Researcher: An arginine on a helix of the target, a PIN domain-containing protein, sits amid a patch of positive charge facing an antibody Fv.

Target: MNEGPRLIVLDTNVVLDILHFDEALTRPLRTALETGILHGAVSEATFGEWTRVLTYPVFRLSPAHQAERSATYRAWCDFFTPPAVTGVARCRDRDDQKFLDLAAGLSIPLVSKDRAVLKLRRRRHPQPLIFSPLDACAWLAGGS

Starting design: VH: EVKLQESGPSLVKPSQTLSLTCSVTGDSILSHYWSWIRQFPGNRLEYMGFVDLSGKAEYNPSLKSRISITRDTSKNQYYLDLNSVTTEDTAVYYCANDFLDYWGQGTTVTVSS VL: DIELTQSPATLSVTPGNSVSISCRASQSLEDGDGENDLFWYQQKSHESPRLLIKYASYPESGIPSRFSGSGSGTDFTLSINSVETEDLAVYFCQQDLTDIYTFGGGTKLEIK

Predicted structure:
Amino acid sequence: MNEGPRLIVLDTNVVLDILHFDEALTRPLRTALETGILHGAVSEATFGEWTRVLTYPVFRLSPAHQAERSATYRAWCDFFTPPAVTGVARCRDRDDQKFLDLAAGLSIPLVSKDRAVLKLRRRRHPQPLIFSPLDACAWLAGGS
Amino acid sequence: EVKLQESGPSLVKPSQTLSLTCSVTGDSILSHYWSWIRQFPGNRLEYMGFVDLSGKAEYNPSLKSRISITRDTSKNQYYLDLNSVTTEDTAVYYCANDFLDYWGQGTTVTVSS
Amino acid sequence: DIELTQSPATLSVTPGNSVSISCRASQSLEDGDGENDLFWYQQKSHESPRLLIKYASYPESGIPSRFSGSGSGTDFTLSINSVETEDLAVYFCQQDLTDIYTFGGGTKLEIK
């Protein structure tokens, strides 16, 4: 039984789907974050990626909108110094490893859209637990 | 249980477009990456490409100018289009999940005039 | 692209004997955590491929214990101890280290 909010690591593209694109598929996750029954777990490195991605020209966000998106996600998250951990799944895409390490260190799920990350679900002893966005919505509904 | 089933024509004339459908049941195509593979006479297997969770596809470079993989999430289907076919494209065509542990039954396509 | 070379191309065996099938990769298949991204498939006549072995050495659920895999890096072996008549098939290795997967040329196992 959870005695506080459920905790999950979201890769940056999932955060974009929830917060920037407001994708219908991820709305259950968004609602859970907004109501506080779900919190995002971040480190300086993973939150730093979020703030950096908001500056990308493709999103055409003013500095004010960047700050708004950054503040919104910060309000949904708890910050951690990643615990030291061994046996964490290694991803060929090294830019994604920080999300895996954080989730494994906290013993919480990671939600990702990235193929290299999702393929790690096939490992004999996968750590952390890895969901696609749709699976994460099912996990939230089944476990709440 | 995930099940995949290929459908489409068994005979295509040279220079035409080969179009195949994969129907997926038992899971949503939004949860995974999905593949097309073909098997030539003589057993050689060739991975053709995949479509990702967002509907973006990546292709074997040997086919890049001729191949398109697309999907329709409302029908839970994904598709293969192969343009400008020749007799060299005669093969059994399979759809499969990304892990290649669930395969369709395969559909034989002959390219002949 | 990663080439996978299987040998032999054809293998003929009396039931009860053991066989080995070789797969050699043009480059190492070890990924970032030391797993070998090499998989073995069985394909019986008029069927789709069936996954036998994951990550060079881990049998898929439901696979008979007479099938085993070994090897690392560039050299891999599928072993079938005490071959049965139902093992008549073509066997393929496959790598998923790269985004565009590749397959070995296949080894046809014939039963005497």
């Amino acid at each position: 039984m959870n005695e506080g909010p459920r905790l999950i690591v979201l890769d940056t593209n999932v955060v974009l789907d929830i917060l920037h694109f407001d994708e219908a598929l991820t709305r259950p996750l968004r609602t859970a974050l907004e109501t506080g029954i779900l919190h995002g777990a971040v480190s300086e490195a993973t939150f730093g990626e979020w703030t950096r991605v908001l500056t990308y020209p493709v999103f055409r966000l003013s500095p004010a909108h960047q700050a708004e998106r950054s503040a919104t996600y910060r309000a949904w998250c708890d910050f951690f110094t990643p615990p030291a951990v061994t046996g964490v799944a290694r991803c060929r895409d090294r830019d994604d490893q920080k999300f895996l390490d954080l989730a494994a260190g906290l013993s919480i799920p990671l939600v990702s859209k990235d193929r290299a990350v999702l393929k790690l679900r096939r490992r004999r002893h996968p750590q952390p637990l890895i969901f696609s966005p749709l699976d994460a919505c099912a996990w939230l509904a089944g476990g709440s | 249980e995930v099940k995949l089933q290929e459908s489409g024509p068994s005979l295509v004339k040279p220079s035409q477009t080969l179009s195949l459908t994969c129907s997926v049941t038992g899971d949503s195509i939004l949860s995974h990456y999905w593949s097309w593979i073909r098997q030539f006479p003589g057993n050689r297997l060739e991975y053709m490409g995949f479509v990702d969770l967002s509907g973006k596809a990546e292709y074997n470079p040997s086919l890049k100018s001729r191949i398109s993989i697309t999907r329709d999430t409302s029908k839970n289907q994904y598709y293969l289009d192969l343009n400008s076919v020749t007799t060299e494209d005669t093969a059994v065509y399979y759809c499969a999940n990304d892990f290649l542990d669930y395969w369709g039954q395969g559909t034989t396509v002959t390219v002949s005039s | 692209d990663i080439e996978l070379t299987q040998s032999p191309a054809t293998l003929s065996v009396t039931p009860g004997n053991s066989v080995s099938i070789s797969c050699r990769a043009s480059q190492s298949l070890e990924d970032g955590d030391g797993e070998n991204d090499l998989f073995w498939y069985q394909q019986k006549s008029h069927e789709s491929p069936r996954l036998l072995i994951k990550y060079a050495s881990y049998p898929e659920s439901g696979i008979p214990s007479r099938f085993s895999g070994s090897g690392s890096g560039t050299d891999f072996t599928l072993s079938i101890n005490s071959v049965e008549t139902e093992d008549l098939a073509v066997y393929f290795c496959q790598q998923d280290l790269t985004d565009i997967y590749t397959f070995g040329g296949g080894t046809k196992l014939e039963i005497k």

Numbering runs sequentially along each chain, and residues without a chain label are the target's. What surrounds that arginine?

Modeller: It is R115, met by heavy-chain Y33, Y47, F50 and D98 and light-chain D99 and Y101. K119 and R122 follow along the helix, while R90, R92, K113 and R123 lie in loops. All structures and binding effects here are computed, and none has been tested experimentally.

Researcher: Is the heavy-chain S28A+F99Y plus light-chain D99G variant a poorer predicted binder than the starting design?

Modeller: Yes, far poorer, with no reliable pose. Originally heavy-chain S28 grazes L134, heavy-chain F99 lies against K119 and R122, and light-chain D99 forms a salt bridge with R115. Removing that charge may matter, but the mutations are not separated.

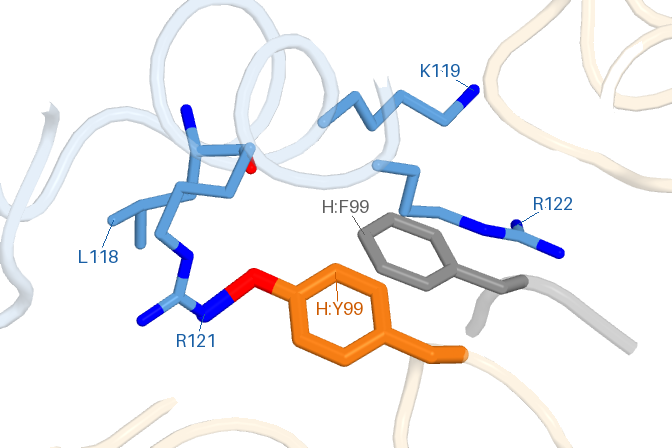
Heavy-chain F99Y near K119 and R122, with the old side chain gray, the new one orange and target residues blue. Here and below, any dashes link polar atoms that lie close in one sampled model; a bond that most other predictions lack is treated as absent in the text.

Researcher: Does heavy-chain H32Y plus light-chain D96W+Y101W lose predicted affinity?

Modeller: Yes, a great deal, and the pose is uncertain. Heavy-chain H32 only brushes R121, but in light-chain CDR-L3, D96 pairs with R122 and Y101 hydrogen-bonds to R115 and K119. Bulky tryptophans may disrupt this polar network.

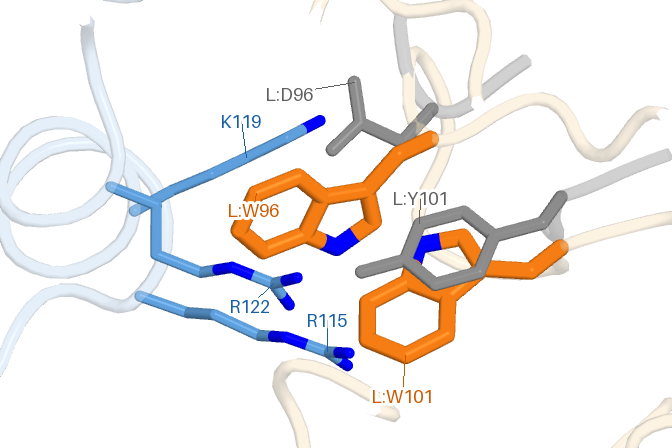
Light-chain D96W+Y101W near R115, K119 and R122.

Researcher: Tell me plainly whether heavy-chain D98P plus light-chain G32S+D33T helps or harms modelled binding.

Modeller: It harms it. Heavy-chain P98 loses the salt bridge to R115. Light-chain T33 still touches R90 but gives up the bridge to R123, and light-chain S32 merely skims R92. Light-chain E35 picks up R123, apparently without making good the loss.

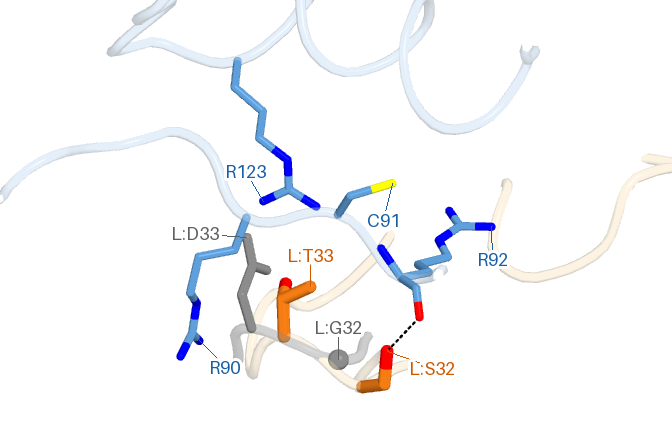
Light-chain G32S+D33T near R90, R92 and R123, with the old binder laid onto the new pose.

Researcher: Is predicted binding preserved, improved or reduced following heavy-chain D98R+D101A plus light-chain D96K?

Modeller: Sharply reduced, with no dependable pose. Heavy-chain D101 has little contact, but heavy-chain D98 and light-chain D96 pair with R115 and R122. Reversing their charges probably turns attraction into repulsion.

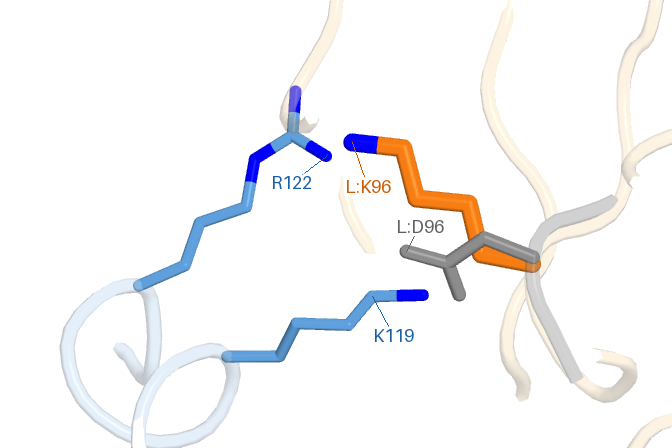
Light-chain D96K near K119 and R122, with the variant laid onto the earlier pose.

Researcher: Would one anticipate weaker binding from heavy-chain S54E+D98E plus light-chain K54W?

Modeller: No, comparable binding is anticipated. Heavy-chain E54 turns a hydrogen bond with K113 into a salt bridge, heavy-chain E98 reaches R121 as well as R115, and light-chain W54 rests on R124. Light-chain Y101 stops packing against R115, which may offset these gains. The starting design remains the working design.

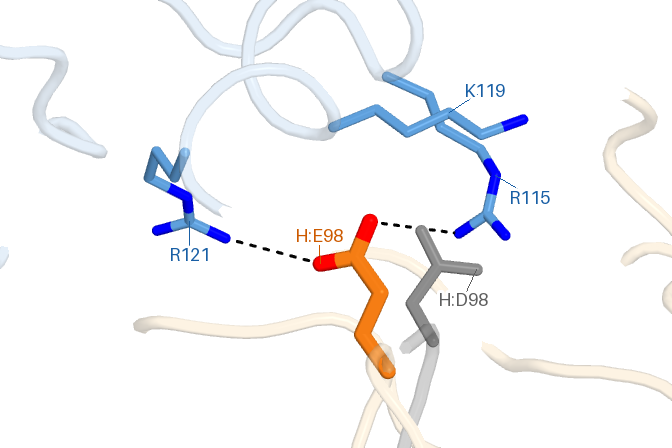
Heavy-chain D98E near R115, K119 and R121.

Researcher: Is the heavy-chain F99D variant predicted to be a poorer binder?

Modeller: No, a better one, and it becomes the working design. The CDR-H3 phenylalanine leans on K119 and R122. Aspartate keeps the packing and backbone hydrogen bond with R122 and adds a salt bridge to it, suggesting that charge suits this spot better than a ring.

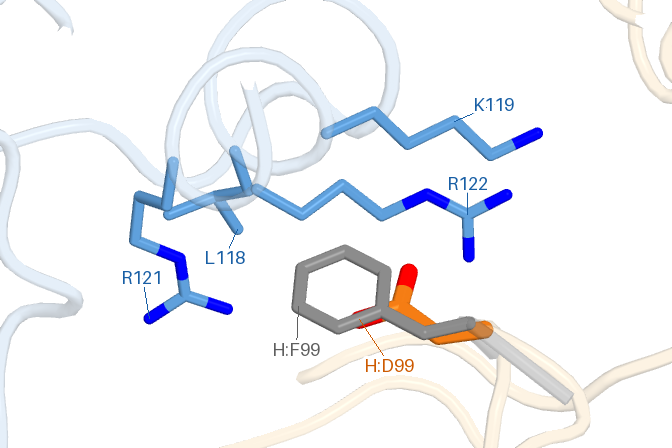
Heavy-chain F99D near K119 and R122.

Researcher: Does heavy-chain S54A plus light-chain D33L+F39Y lose affinity in the predictions?

Modeller: Yes, affinity is lost. Heavy-chain A54 cannot hydrogen-bond to K113. Light-chain L33 touches R90 and C91 but forfeits the R90 hydrogen bond and the R123 salt bridge. Light-chain Y39 meets R122 as before, so the lost polar contacts are the likelier cause.

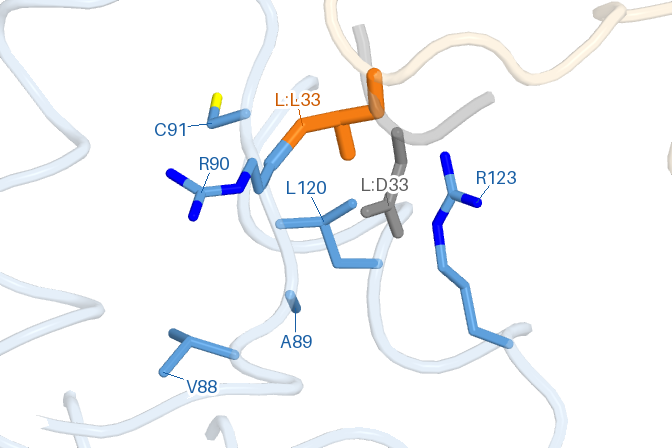
Light-chain D33L near R90, C91 and R123.

Researcher: Plainly, is heavy-chain L53D plus light-chain D96E+Y101W expected to help or harm binding?

Modeller: To harm it severely, leaving no trustworthy pose. Heavy-chain L53 sits against K113 and L118, where aspartate would remove a nonpolar contact. Light-chain D96E keeps the charge that pairs with K119. Light-chain Y101W again accompanies a large drop, though never alone.

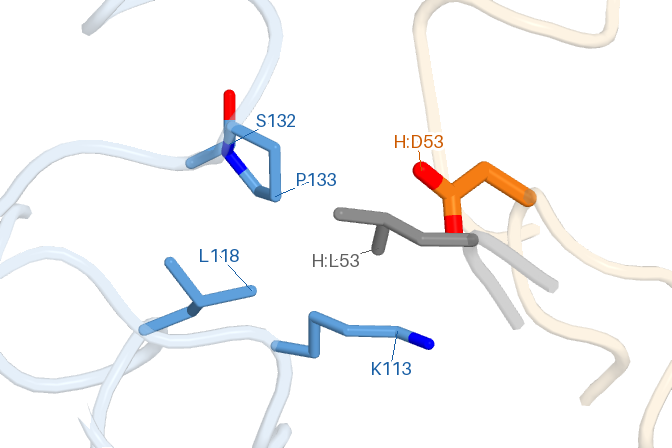
Heavy-chain L53D near K113 and L118.

Researcher: Is modelled binding preserved, improved or reduced following light-chain Y58E?

Modeller: Preserved. This CDR-L2 position keeps touching R124 and gains a salt bridge to it, while light-chain D37 loses its bridge to R92. The working design stays.

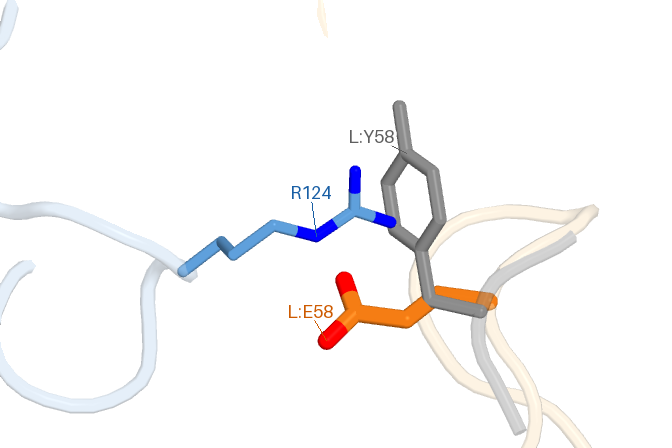
Light-chain Y58E near R124.

Researcher: Would one anticipate light-chain Y101E to bind less well?

Modeller: No, about equally, so it is not kept. Salt bridges to R115 and K119 replace tyrosine's hydrogen bonds and packing, with mixed changes nearby. Either polar side chain seems able to serve here.

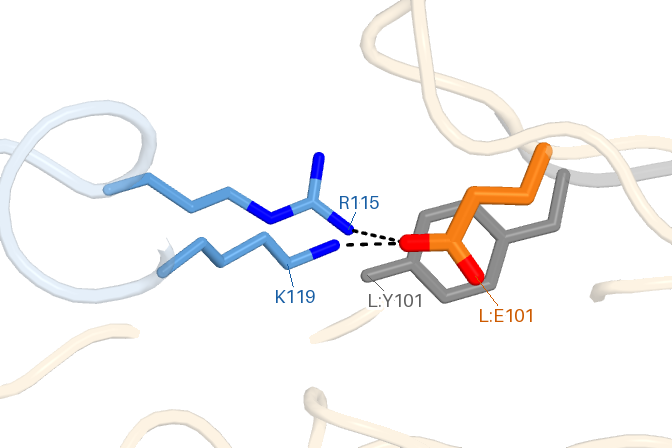
Light-chain Y101E near R115 and K119.

Researcher: Is heavy-chain S31Q a poorer computed binder?

Modeller: No, an equivalent one, also set aside. Serine scarcely reaches the target from CDR-H1, whereas glutamine hydrogen-bonds to S132 and D135 and rests on L134. Heavy-chain D99 loses its backbone bond to R122, perhaps cancelling the benefit.

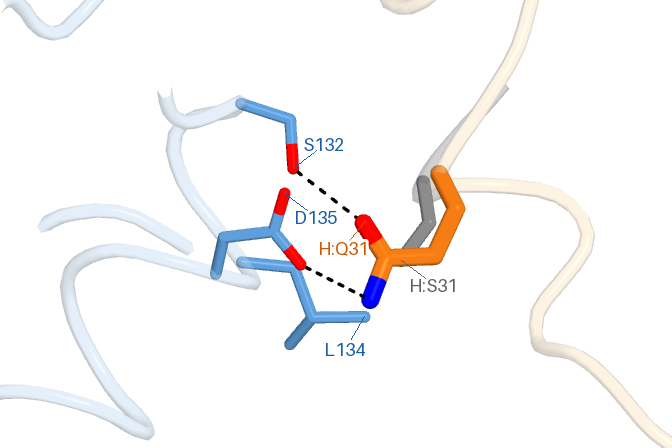
Heavy-chain S31Q near S132, L134 and D135.

Researcher: Does heavy-chain D98G lose predicted affinity?

Modeller: Yes. Glycine gives up both the packing and the salt bridge with R115, and heavy-chain Y33 loses its hydrogen bonds to the target backbone. This lone mutation supports keeping the acid, though added loop flexibility could also contribute.

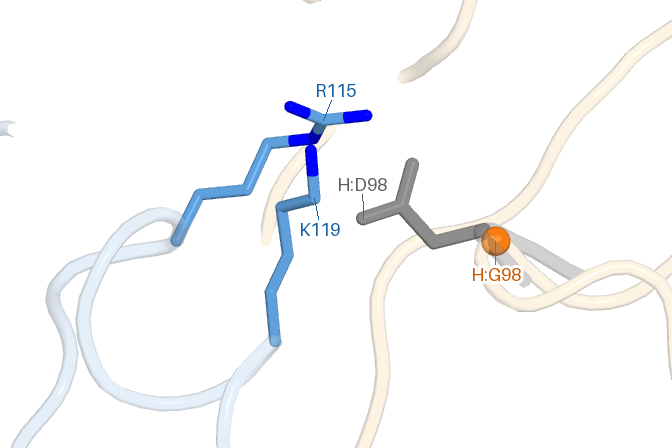
Heavy-chain D98G near R115 and K119.

Researcher: Tell me plainly whether heavy-chain Y33F plus light-chain G32L+D96E helps or harms predicted binding.

Modeller: It helps, and all three enter the working design. Heavy-chain F33 stays against R115, without the hydroxyl that bonded to the K113 and R115 backbone. Light-chain L32 packs against R90 and R92, which glycine hardly could, and its backbone bonds to R90. The longer light-chain E96 bridges to R122 as well as K119. No single mutation can be credited, but light-chain D96E is evidently tolerable in this company.

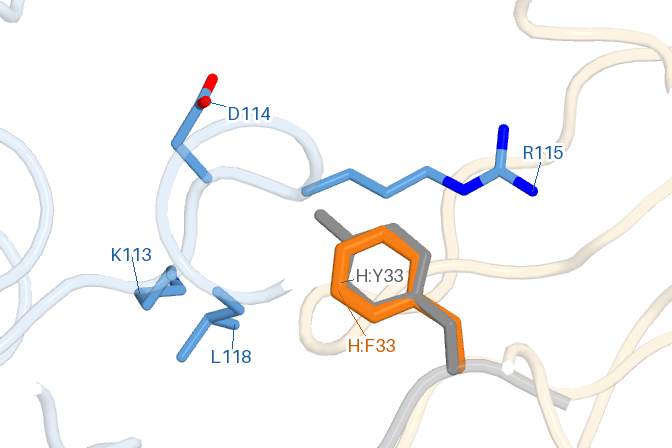
Heavy-chain Y33F near K113 and R115.

Researcher: On this working design, is predicted binding preserved, improved or reduced following light-chain Y58E?

Modeller: Preserved, and the mutation is left out. Tyrosine lies against R124, while glutamate now only grazes it, so that contact looks dispensable.

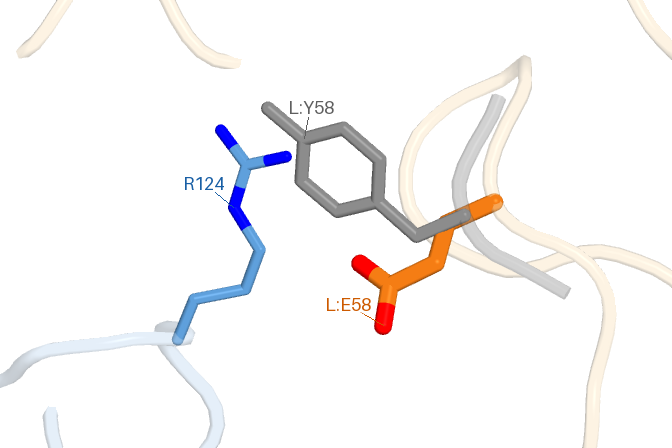
Light-chain Y58E near R124.

Researcher: Would one anticipate heavy-chain H32Q+S54D plus light-chain Y58E to bind less well?

Modeller: No, one would anticipate better binding, and all three are carried forward. Heavy-chain D54 trades serine's hydrogen bond for a salt bridge with K113, despite the like-charged D17 nearby, and heavy-chain D99 regains its backbone bond to R122. Neither heavy-chain Q32 nor light-chain E58 makes lasting contact. The new bridge is a plausible cause, but it is not isolated, and the earlier variant with glutamate there shows no gain.

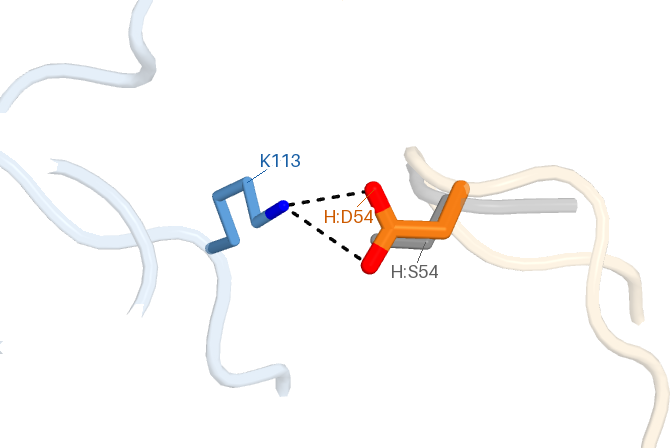
Heavy-chain S54D near K113.

Researcher: Is heavy-chain F50E plus light-chain D33W+K54E a poorer predicted binder?

Modeller: Yes, poorer, so the working design stands. Heavy-chain E50 and light-chain E54 gain salt bridges to R115 and R122. Light-chain W33 spreads over A89, R90 and R123 but loses aspartate's bridge to R123, which light-chain D37 takes up. The contacts do not clearly explain the drop, though burying another acid beside R115 may be costly.

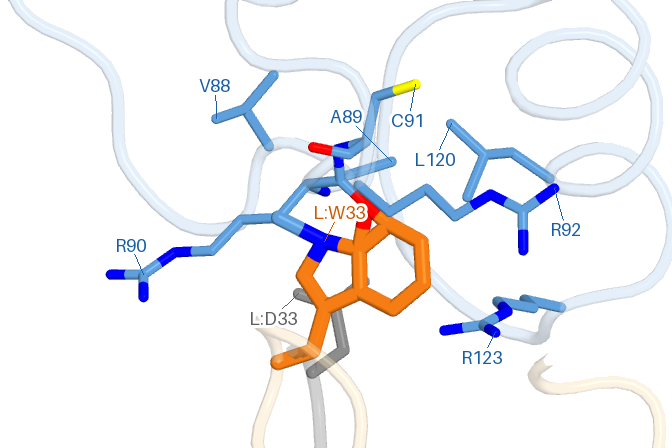
Light-chain D33W near A89, R90 and R123.

Researcher: Which design is best overall?

Modeller: The one carrying heavy-chain H32Q+Y33F+S54D+F99D and light-chain G32L+Y58E+D96E. It is predicted to bind far better than the start, with a confidently modelled interface.

Final design: VH: EVKLQESGPSLVKPSQTLSLTCSVTGDSILSQFWSWIRQFPGNRLEYMGFVDLDGKAEYNPSLKSRISITRDTSKNQYYLDLNSVTTEDTAVYYCANDDLDYWGQGTTVTVSS VL: DIELTQSPATLSVTPGNSVSISCRASQSLEDLDGENDLFWYQQKSHESPRLLIKYASEPESGIPSRFSGSGSGTDFTLSINSVETEDLAVYFCQQELTDIYTFGGGTKLEIK

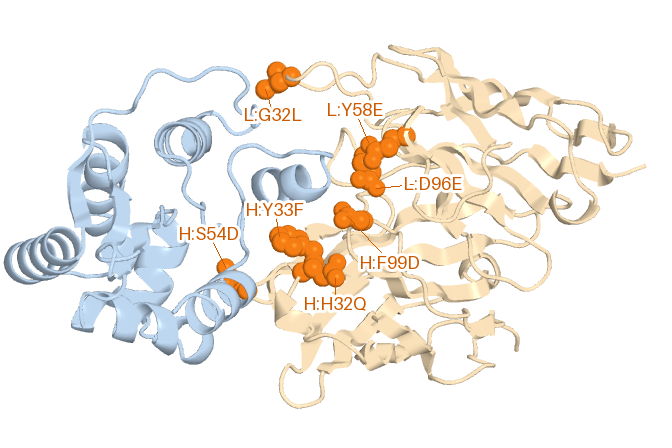
The final complex, with the target pale blue, the binder pale orange and side chains that differ from the start as orange spheres.

Researcher: What does this target want from a binder?

Modeller: The predictions favor acids aimed at its basic helix, with aromatic side chains alongside. R115, K119 and R122 are met by aspartates at heavy-chain 98 and 99 and light-chain 99, and by glutamate at light-chain 96. Heavy-chain F33 and F50 pack against R115, and light-chain F39 and Y55 against R122. Light-chain 101 accepts tyrosine or glutamate.

In the target's loops, the favored design pairs light-chain D31 and D33 with R123, lays light-chain L32 across R90 and R92, and meets K113 with heavy-chain L53 and D54.

The predictions argue against removing or reversing the central acids, most directly heavy-chain D98. Variants that replace light-chain D33 or put tryptophan at light-chain 101 also fare worse, though always with other mutations. Extra contacts toward R124 or D135 bring no predicted gain alone, and a new salt bridge has to be weighed against what it replaces.